# A nanobody against a Nocardia anti-sigma factor antagonist

A phenylalanine offers its flat, nonpolar ring from a short strand, next to a surface built from helices. This is our site, on an anti-sigma factor antagonist from Nocardia. Every structure and binding effect we discuss is computed, and none is measured.

The target: MGYEGHSGCTADVIAVGGFVVVAAAGEVDSHTAPRLDAAVQQAVTRQPEQLIVDLSAVEFFDSSGMNVLVRALRQAGRVLVVAARPVRRVVEVTGLSTVFTLFDDIDAAVADAATHTNG

The starting nanobody: QVQLQESGGGLVQAGGSLRLSCAASGRTSSINAMGWFRQAPGKEREFVATVLLIGDLIVYADFVKGRFTLSRDNAKNMVYLQMNSLKPEDTAVYYCGAFRFSSRHSNDPVEFYWGQGTQVTVSS

Folding the sequences together gives this model.
Amino acid sequence: MGYEGHSGCTADVIAVGGFVVVAAAGEVDSHTAPRLDAAVQQAVTRQPEQLIVDLSAVEFFDSSGMNVLVRALRQAGRVLVVAARPVRRVVEVTGLSTVFTLFDDIDAAVADAATHTNG
Amino acid sequence: QVQLQESGGGLVQAGGSLRLSCAASGRTSSINAMGWFRQAPGKEREFVATVLLIGDLIVYADFVKGRFTLSRDNAKNMVYLQMNSLKPEDTAVYYCGAFRFSSRHSNDPVEFYWGQGTQVTVSS
């Protein structure tokens, strides 16, 4: 049996530099967004002050994926997003960069998170 | 495919208030966000406030500082901007914008729709 229209998404909860990270790859749409959401909900049970969502390997991201991020924001203190196109473009043009902190790579996000835990 | 109609602009004294309205019609089921932007003479269009239509997350530009409130009527595809404590520097054409997240076949993942704009003039 062939692929289901190339709608594949992986999402895992990992630790990087002592911070909770949700790492996702592939395509996030209405069919696959539940997988991303499940990982985010798992991460949120740890009650992180700062949640990192690494979407740098995500190749497609629609409103279903954005809704997962909005839900995360309501449940975690600060949400840090590692993003490239298409996620970065959507966040920037809608003004959502005022509520999500955007980074080019995971190392930058971890470094920023470390500076914000000193207070 | 999406038509936006602004209303509510006008002339007001500093310290006054105006309420802007935006009605969306056409293929509105595909719109992911709506918001307000403004453009003063000789300046670039700048972000004022946006709402994600799913989840009702509202964000404001820093210069708003609590003076403006964005709200929506879900049943009527209406978005409002209540503008209080208006200042002369708020003088601009205010545009309603709507955004659709494009398919993977587009080089730009965001598709924009704009209204014609409504003039807000704040006199000192």

Numbering is sequential along each chain and follows no antibody scheme. Mutations are always in the nanobody, here within its binding loops, CDR1 to CDR3. Each trial modifies the best design so far, the incumbent, and is judged against it.

## Trial 1: Ile54Asp/Phe101Leu

In CDR2, Ile54 rests against the target's Asn67. In CDR3, Phe101 spans target Asp62, Ser63, Met66, Val90 and Thr94. Predicted binding is improved, and both mutations carry forward. Asp54 hydrogen-bonds to target Ser63, while Leu101 retains Ser63, Val90 and Thr94. The nanobody's framework residues Phe37 and Phe47 gain contacts around target Gly95. Perhaps the smaller leucine lets the framework settle closer, though either mutation could be responsible.

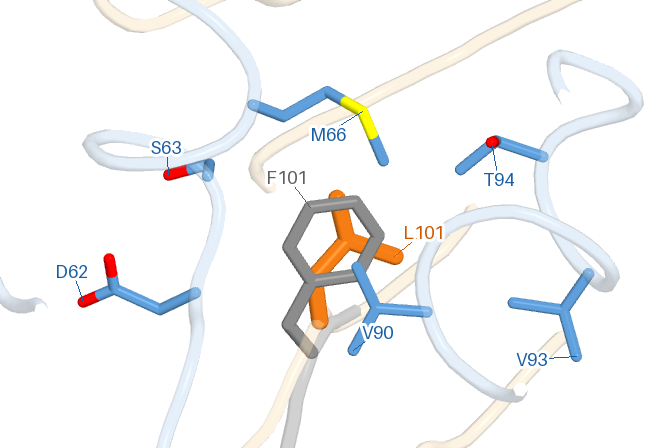
Phe101Leu, old side chain gray and new orange, with target residues including Ser63, Val90 and Thr94 in blue. These views use one predicted model apiece and draw its polar contacts as dashes; the text counts only contacts that most of the models share.

## Trial 2: Leu101Gln/Arg104Val

Leu101 touches target Ser63, Val90 and Thr94; further along CDR3, Arg104 forms a salt bridge with target Glu27 and lies against Phe60. The variant badly underperforms in silico, with no reliable bound arrangement. Placing a polar amide on nonpolar surface and removing a charge pair are both plausible costs.

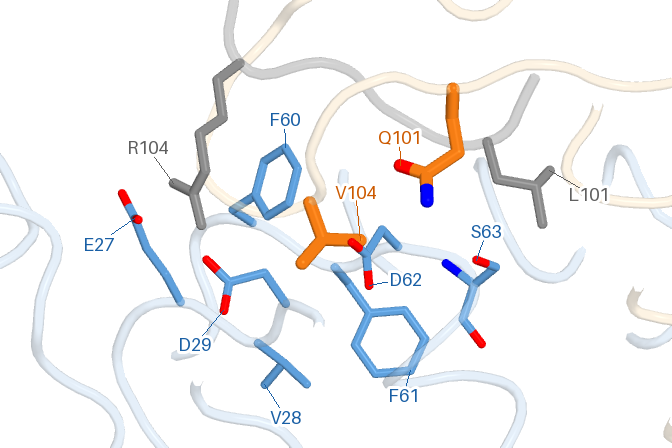
Leu101Gln/Arg104Val laid onto the earlier pose, near target Glu27, Phe60 and Ser63.

## Trial 3: Asn32Asp/Phe99Val

Asn32 in CDR1 meets target Ser63, and Phe99 in CDR3 covers target Val93 and Thr94. Predicted binding is reduced. Asp32 keeps its contact, but Val99 reaches only Val93, and the nanobody's Asp54 loses its hydrogen bond. Shorter reach or the added negative charge may be to blame.

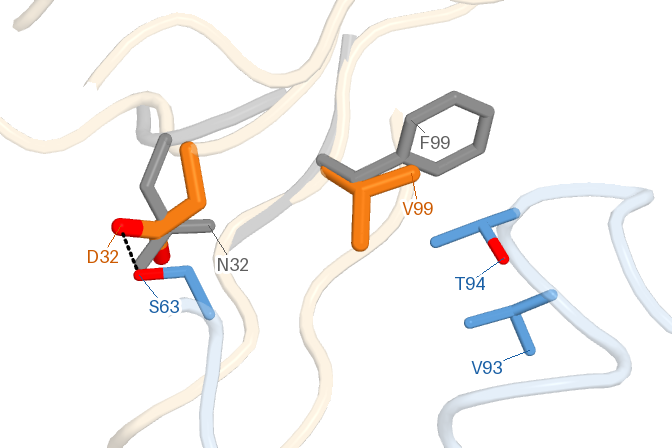
Asn32Asp/Phe99Val beside target Ser63, Val93 and Thr94.

## Trial 4: Asp54Glu/Ser102Ala

Asp54 hydrogen-bonds to target Ser63, while Ser102 in CDR3 sits against target Phe60. The pair is predicted to be strongly deleterious. Glu54 bonds to target Asn67 instead, Ala102 only grazes Phe60, and the framework contacts gained earlier disappear, suggesting that the nanobody sits differently.

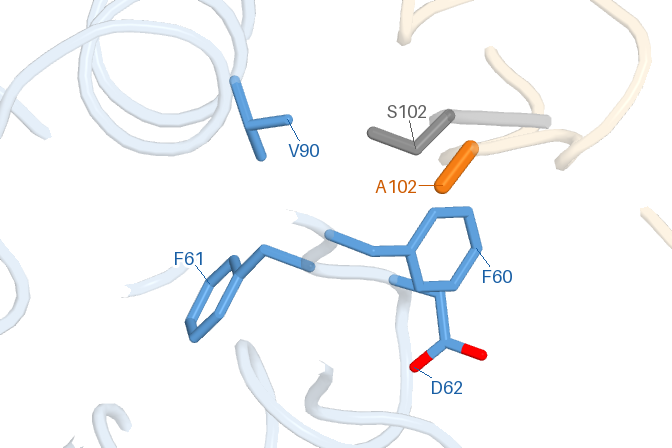
Ser102Ala with target Phe60, Phe61 and Asp62.

## Trial 5: Thr50Tyr/Arg104Tyr

Thr50 in CDR2 hydrogen-bonds to the backbone of target Thr94, and Arg104 engages target Glu27 and Phe60. Predicted binding is sharply reduced, and no trustworthy complex emerges. Tyrosine may be too bulky at position 50, and it cannot supply the positive charge at 104.

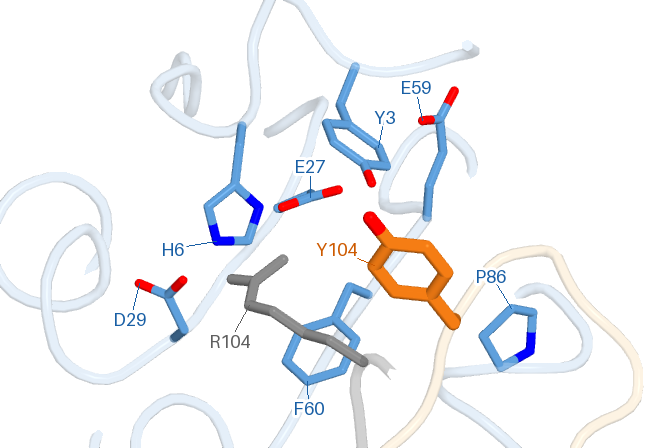
Arg104Tyr laid onto the earlier pose, near target Glu27 and Phe60.

## Trial 6: Thr50Ser/Leu52Thr

Thr50 holds that same backbone bond, and its CDR2 neighbor Leu52 lies on the target helix at Met66, Asn67 and Val70. In silico, this design underperforms by a wide margin. Its placement is too uncertain to read contacts, but both mutations remove nonpolar bulk that CDR2 may need.

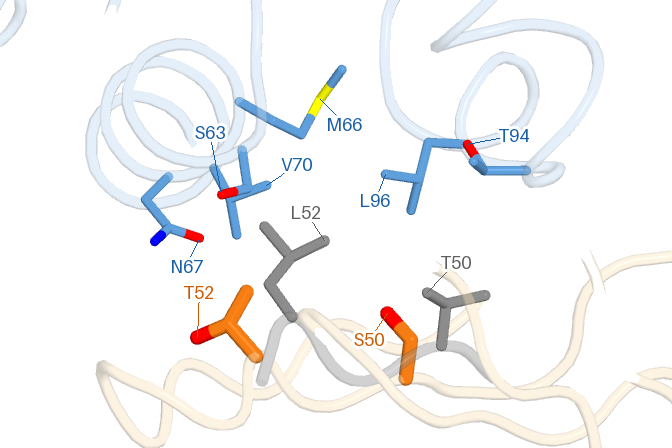
Thr50Ser/Leu52Thr with target Met66, Val70 and Thr94.

## Trial 7: Leu52Thr/Ile58Val/Ser103Trp

Leu52 covers that helix, the backbone of Ile58 in CDR2 bonds to target Arg74, and Ser103 in CDR3 skims target Phe60. Predicted binding is greatly reduced. Trp103 gains a backbone bond to target Phe61 and touches target Val58, Pro86 and Val87. However, Thr52 keeps only target Asn67, and nanobody position 58 loses steady contact. The losses apparently outweigh what tryptophan adds.

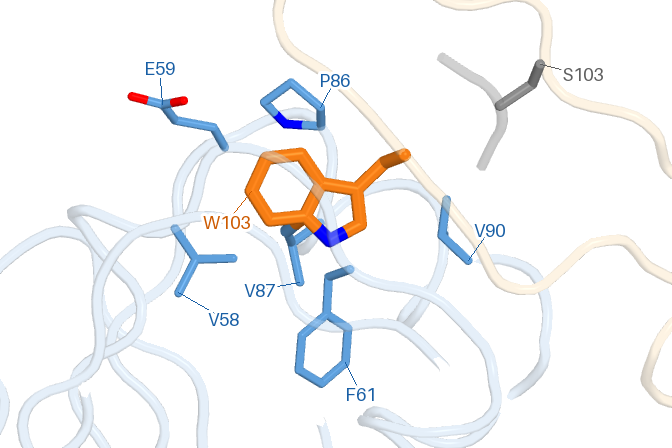
Ser103Trp near target Phe61 and Pro86, with the old binder laid onto the new pose.

## Trial 8: Asp54Leu/Ser102Lys/Ser103Thr

Asp54 bonds to target Ser63; Ser102 and, faintly, Ser103 touch target Phe60. Together these mutations are predicted to be highly deleterious, leaving no dependable pose. Leucine cannot make the aspartate's hydrogen bond, and larger residues may crowd the target strand.

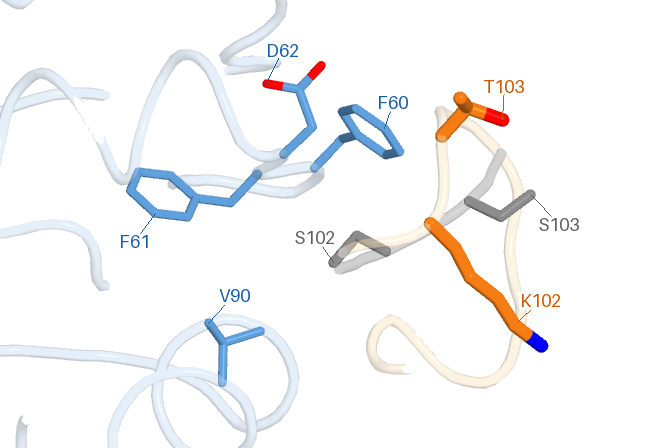
Ser102Lys/Ser103Thr beside target Phe60, Phe61 and Asp62.

## Trial 9: Gly55Leu/Leu57Ala

In CDR2, Gly55 scarcely reaches target Asn67, while Leu57 leans on Asn67 and Val70. The variant underperforms in silico. Leu55 now contacts Asn67, but Ala57 only brushes target Val70 and Arg74. The new contact seemingly fails to repay the lost packing.

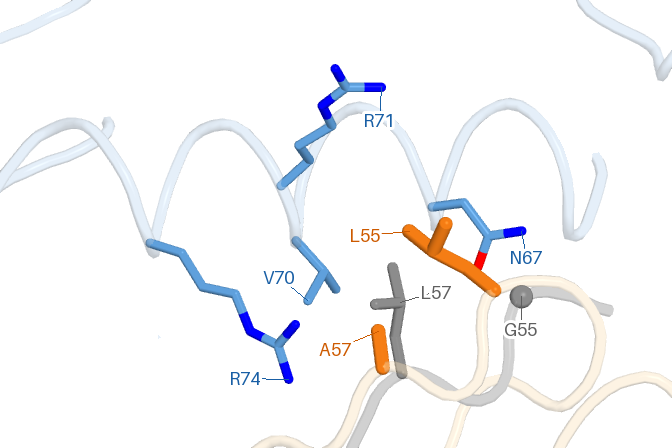
Gly55Leu/Leu57Ala with target Asn67, Val70 and Arg74.

## Trial 10: Gly55Arg/Leu57Ala

Again we start with Gly55 near target Asn67 and Leu57 on Asn67 and Val70. This pair is predicted to be beneficial and gives us a new incumbent. Arg55 lies against Asn67, Ala57 makes only glancing contacts, and the nanobody's Asp54 switches its hydrogen bond from target Ser63 to Asn67. Only position 55 differs from the previous trial, so arginine is favored over leucine here, perhaps because it better suits polar surroundings.

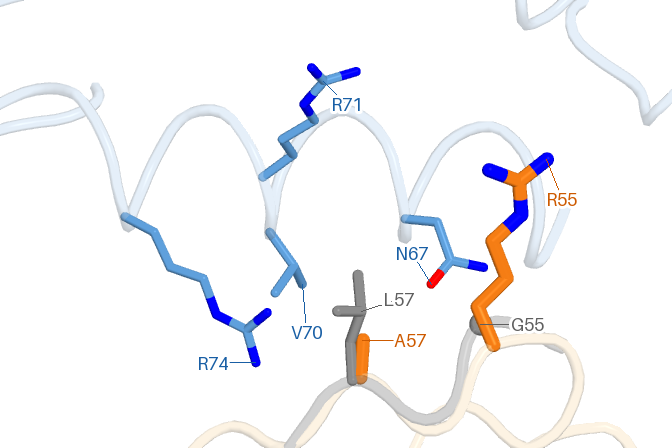
Gly55Arg/Leu57Ala with target Asn67, Val70 and Arg71.

## Trial 11: Ala57Leu/Val110Pro/Phe112Ala

Ala57 hardly meets the target helix. In CDR3, Val110 contacts target Arg89, Val90 and Val93, while Phe112 grazes Arg89 and Val93. Predicted binding is greatly improved, and all three mutations are kept. Leu57 regains target Asn67 and Val70, Pro110 rests on Arg89 and Val93, and Ala112 stays marginal. The nanobody's His105 gains a backbone bond with target Glu59 and contact with Pro86. Proline may stiffen CDR3 in a useful shape, but we cannot separate its effect from the others.

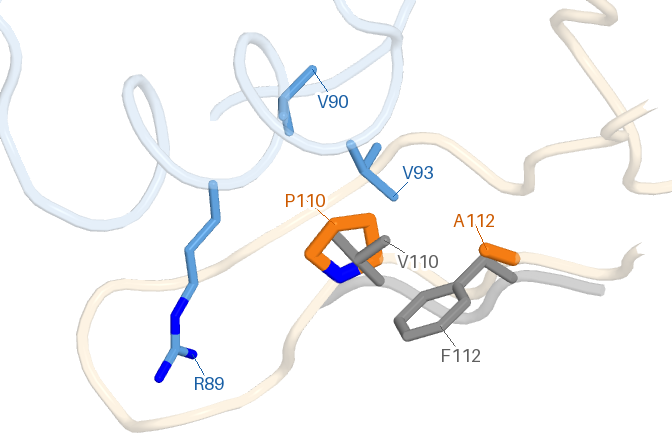
Val110Pro/Phe112Ala with target Arg89, Val90 and Val93.

## Trial 12: Leu52Ile/Leu57Lys

Both leucines touch target Asn67 and Val70, and Leu52 also reaches Met66. The design underperforms heavily in silico. Ile52 keeps only Met66, and Lys57 only Asn67. Neither covers Val70, so lost hydrophobic packing is a likely cause.

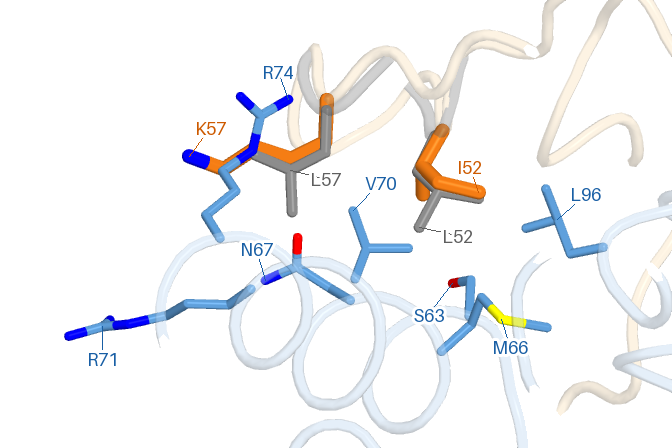
Leu52Ile/Leu57Lys with target Met66, Asn67 and Val70.

## Trial 13: Arg55Asp/Phe99Ile

Arg55 sits close to another positive charge, target Arg71, and Phe99 touches target Val93. Predicted binding is reduced. Yet Asp55 forms a salt bridge with Arg71 and a hydrogen bond with target Asn67, while Ile99 adds target Thr94. These local gains do not explain the result. Losses elsewhere might, including the backbone bond from nanobody Leu101 to target Ser63.

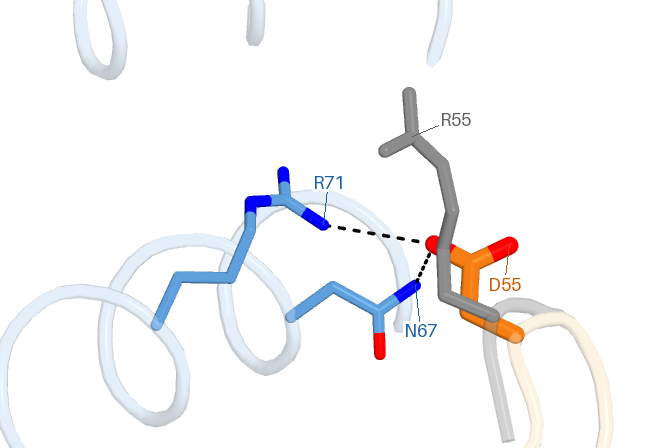
Arg55Asp beside target Asn67 and Arg71.

## Trial 14: Ile58Trp/Leu101Gly

Ile58 bonds through its backbone to target Arg74. Leu101 does likewise to target Ser63 and nestles against Val90 and Thr94. The combination is predicted to be severely deleterious. Trp58 preserves its bond, but Gly101 has no stable contact, and nanobody Thr50 lets go of Thr94. Removing the leucine probably leaves a gap and loosens the loop.

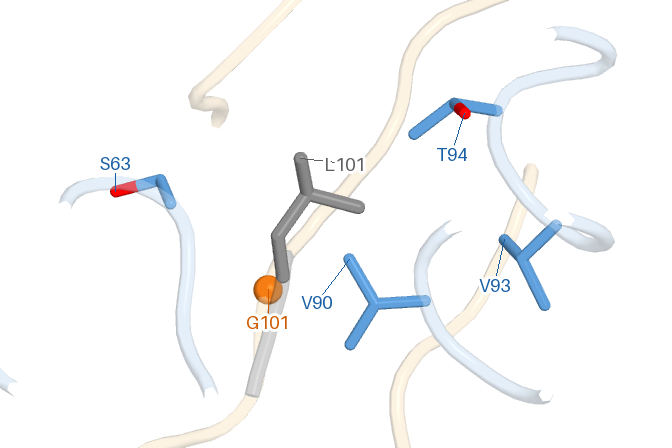
Leu101Gly with target Ser63, Val90 and Thr94.

## Trial 15: Leu52Ile/Ser103Phe

Leu52 sits on target Met66, Asn67 and Val70. In this incumbent, Ser103 pairs backbones with target Phe61 and touches Pro86 and Arg89. Here predicted binding is much reduced. Ile52 trades Val70 for target Ser63, Phe103 keeps only Pro86, and nanobody His105 loses its hold. The ring may pry CDR3 from the strand.

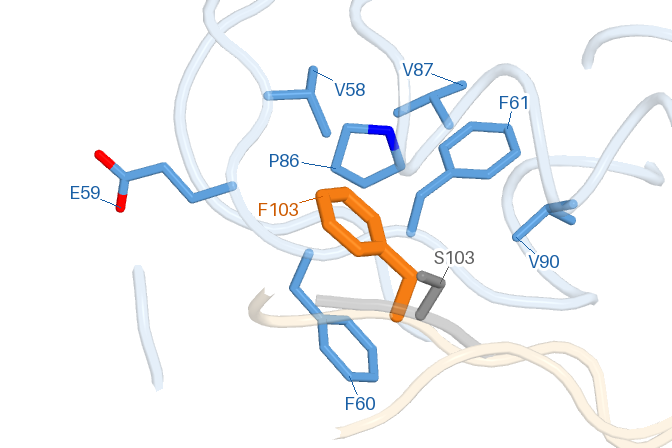
Ser103Phe with target Glu59, Phe61 and Pro86.

## Trial 16: Ser102Leu/Ser103Pro

Ser102 contacts target Phe60 and Asp62, beside the backbone bond from Ser103 to target Phe61. This variant markedly underperforms in silico. Both new residues merely skim the target, and the backbone bonds at nanobody positions 101, 103 and 105 vanish. Proline, rigid and lacking an amide hydrogen, plausibly disrupts the pairing.

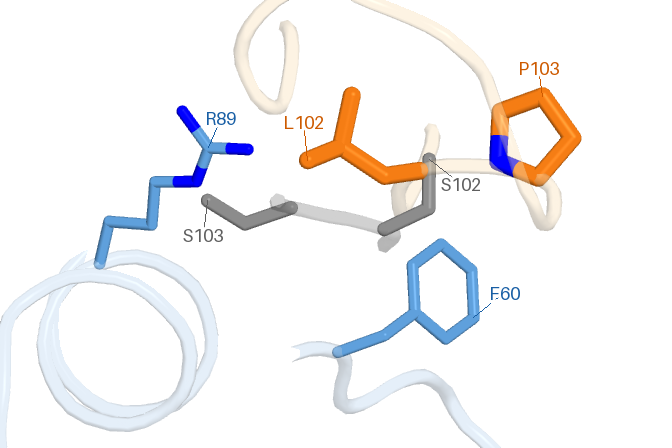
Ser102Leu/Ser103Pro near target Phe60 and Arg89, with the old binder laid onto the new pose.

## Trial 17: Leu52Met/Leu101Ile

Leu52 meets target Met66, Asn67 and Val70; Leu101 meets target Ser63, Val90 and Thr94. These mutations are predicted to be strongly deleterious. Both new side chains touch more of the target, yet the hydrogen bonds from nanobody positions 101 and 50 are lost. Shape seems to matter beyond hydrophobicity.

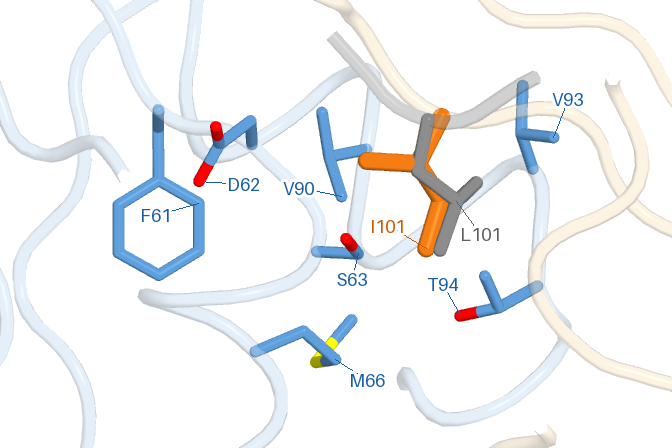
Leu101Ile with target Ser63, Met66, Val90 and Thr94.

## Trial 18: Ser103Gly/Arg104Lys

Ser103 pairs with target Phe61, and Arg104 engages target Glu27 and Phe60. Predicted binding is steeply reduced. Lys104 forms salt bridges with target Glu27 and Asp29, but Gly103 hardly touches the target, and backbone pairing at nanobody positions 101, 103 and 105 is lost. Glycine's flexibility may cost more than the added charge pair returns.

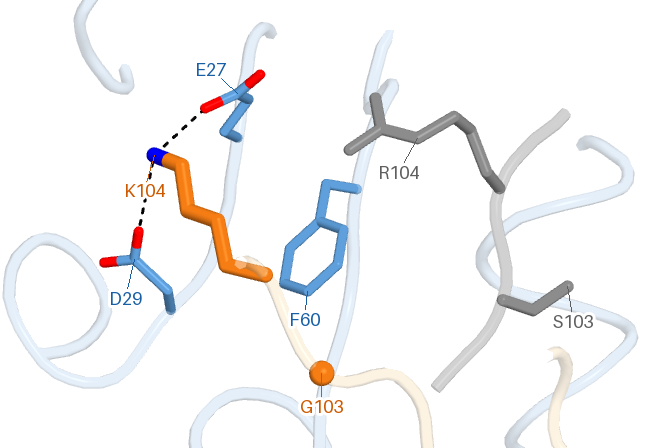
Ser103Gly/Arg104Lys near target Glu27, Asp29 and Phe60, with the old binder laid onto the new pose.

## What this target wants from a binder

The best design comes from trial 11. It carries Ile54Asp/Gly55Arg/Phe101Leu/Val110Pro/Phe112Ala, has a confidently modelled interface, and far outperforms the start in silico.

Its sequence: QVQLQESGGGLVQAGGSLRLSCAASGRTSSINAMGWFRQAPGKEREFVATVLLDRDLIVYADFVKGRFTLSRDNAKNMVYLQMNSLKPEDTAVYYCGAFRLSSRHSNDPPEAYWGQGTQVTVSS

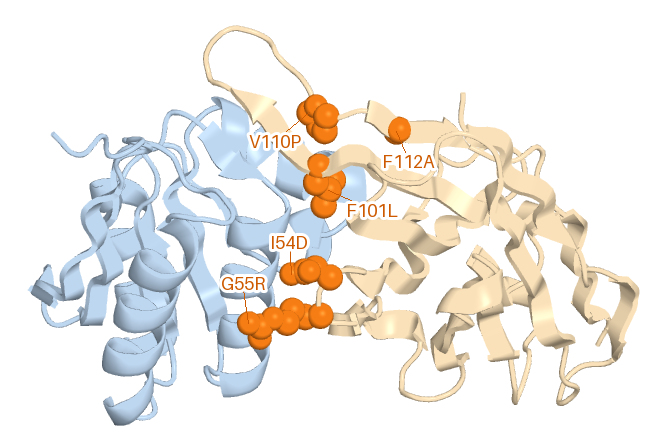
The final complex, target pale blue and binder pale orange, with side chains that differ from the start as orange spheres.

The predictions favor a CDR3 that lays its backbone along the target, with Leu101, Ser103 and His105 bonding to target Ser63, Phe61 and Glu59. That arrangement goes with leucine at 101, small serines at 102 and 103, and an arginine at 104 reaching across target Phe60 to Glu27. Proline at 110 and alanine at 112 are favored as part of a combination.

In CDR2, they favor leucines at 52 and 57 over target Val70, threonine at 50 bonding to the backbone of target Thr94, and polar Asp54 and Arg55 alongside. The framework's Phe37 and Phe47 add aromatic cover around target Gly95.

They disfavor variants that uncover Val70, reshape the leucines at 52 and 101, or put bulk, proline or glycine at 103. Because the mutations come in groups, these individual preferences remain inferences. Across the trials, though, extra contacts and salt bridges do not rescue predicted binding when the backbone pairing is lost.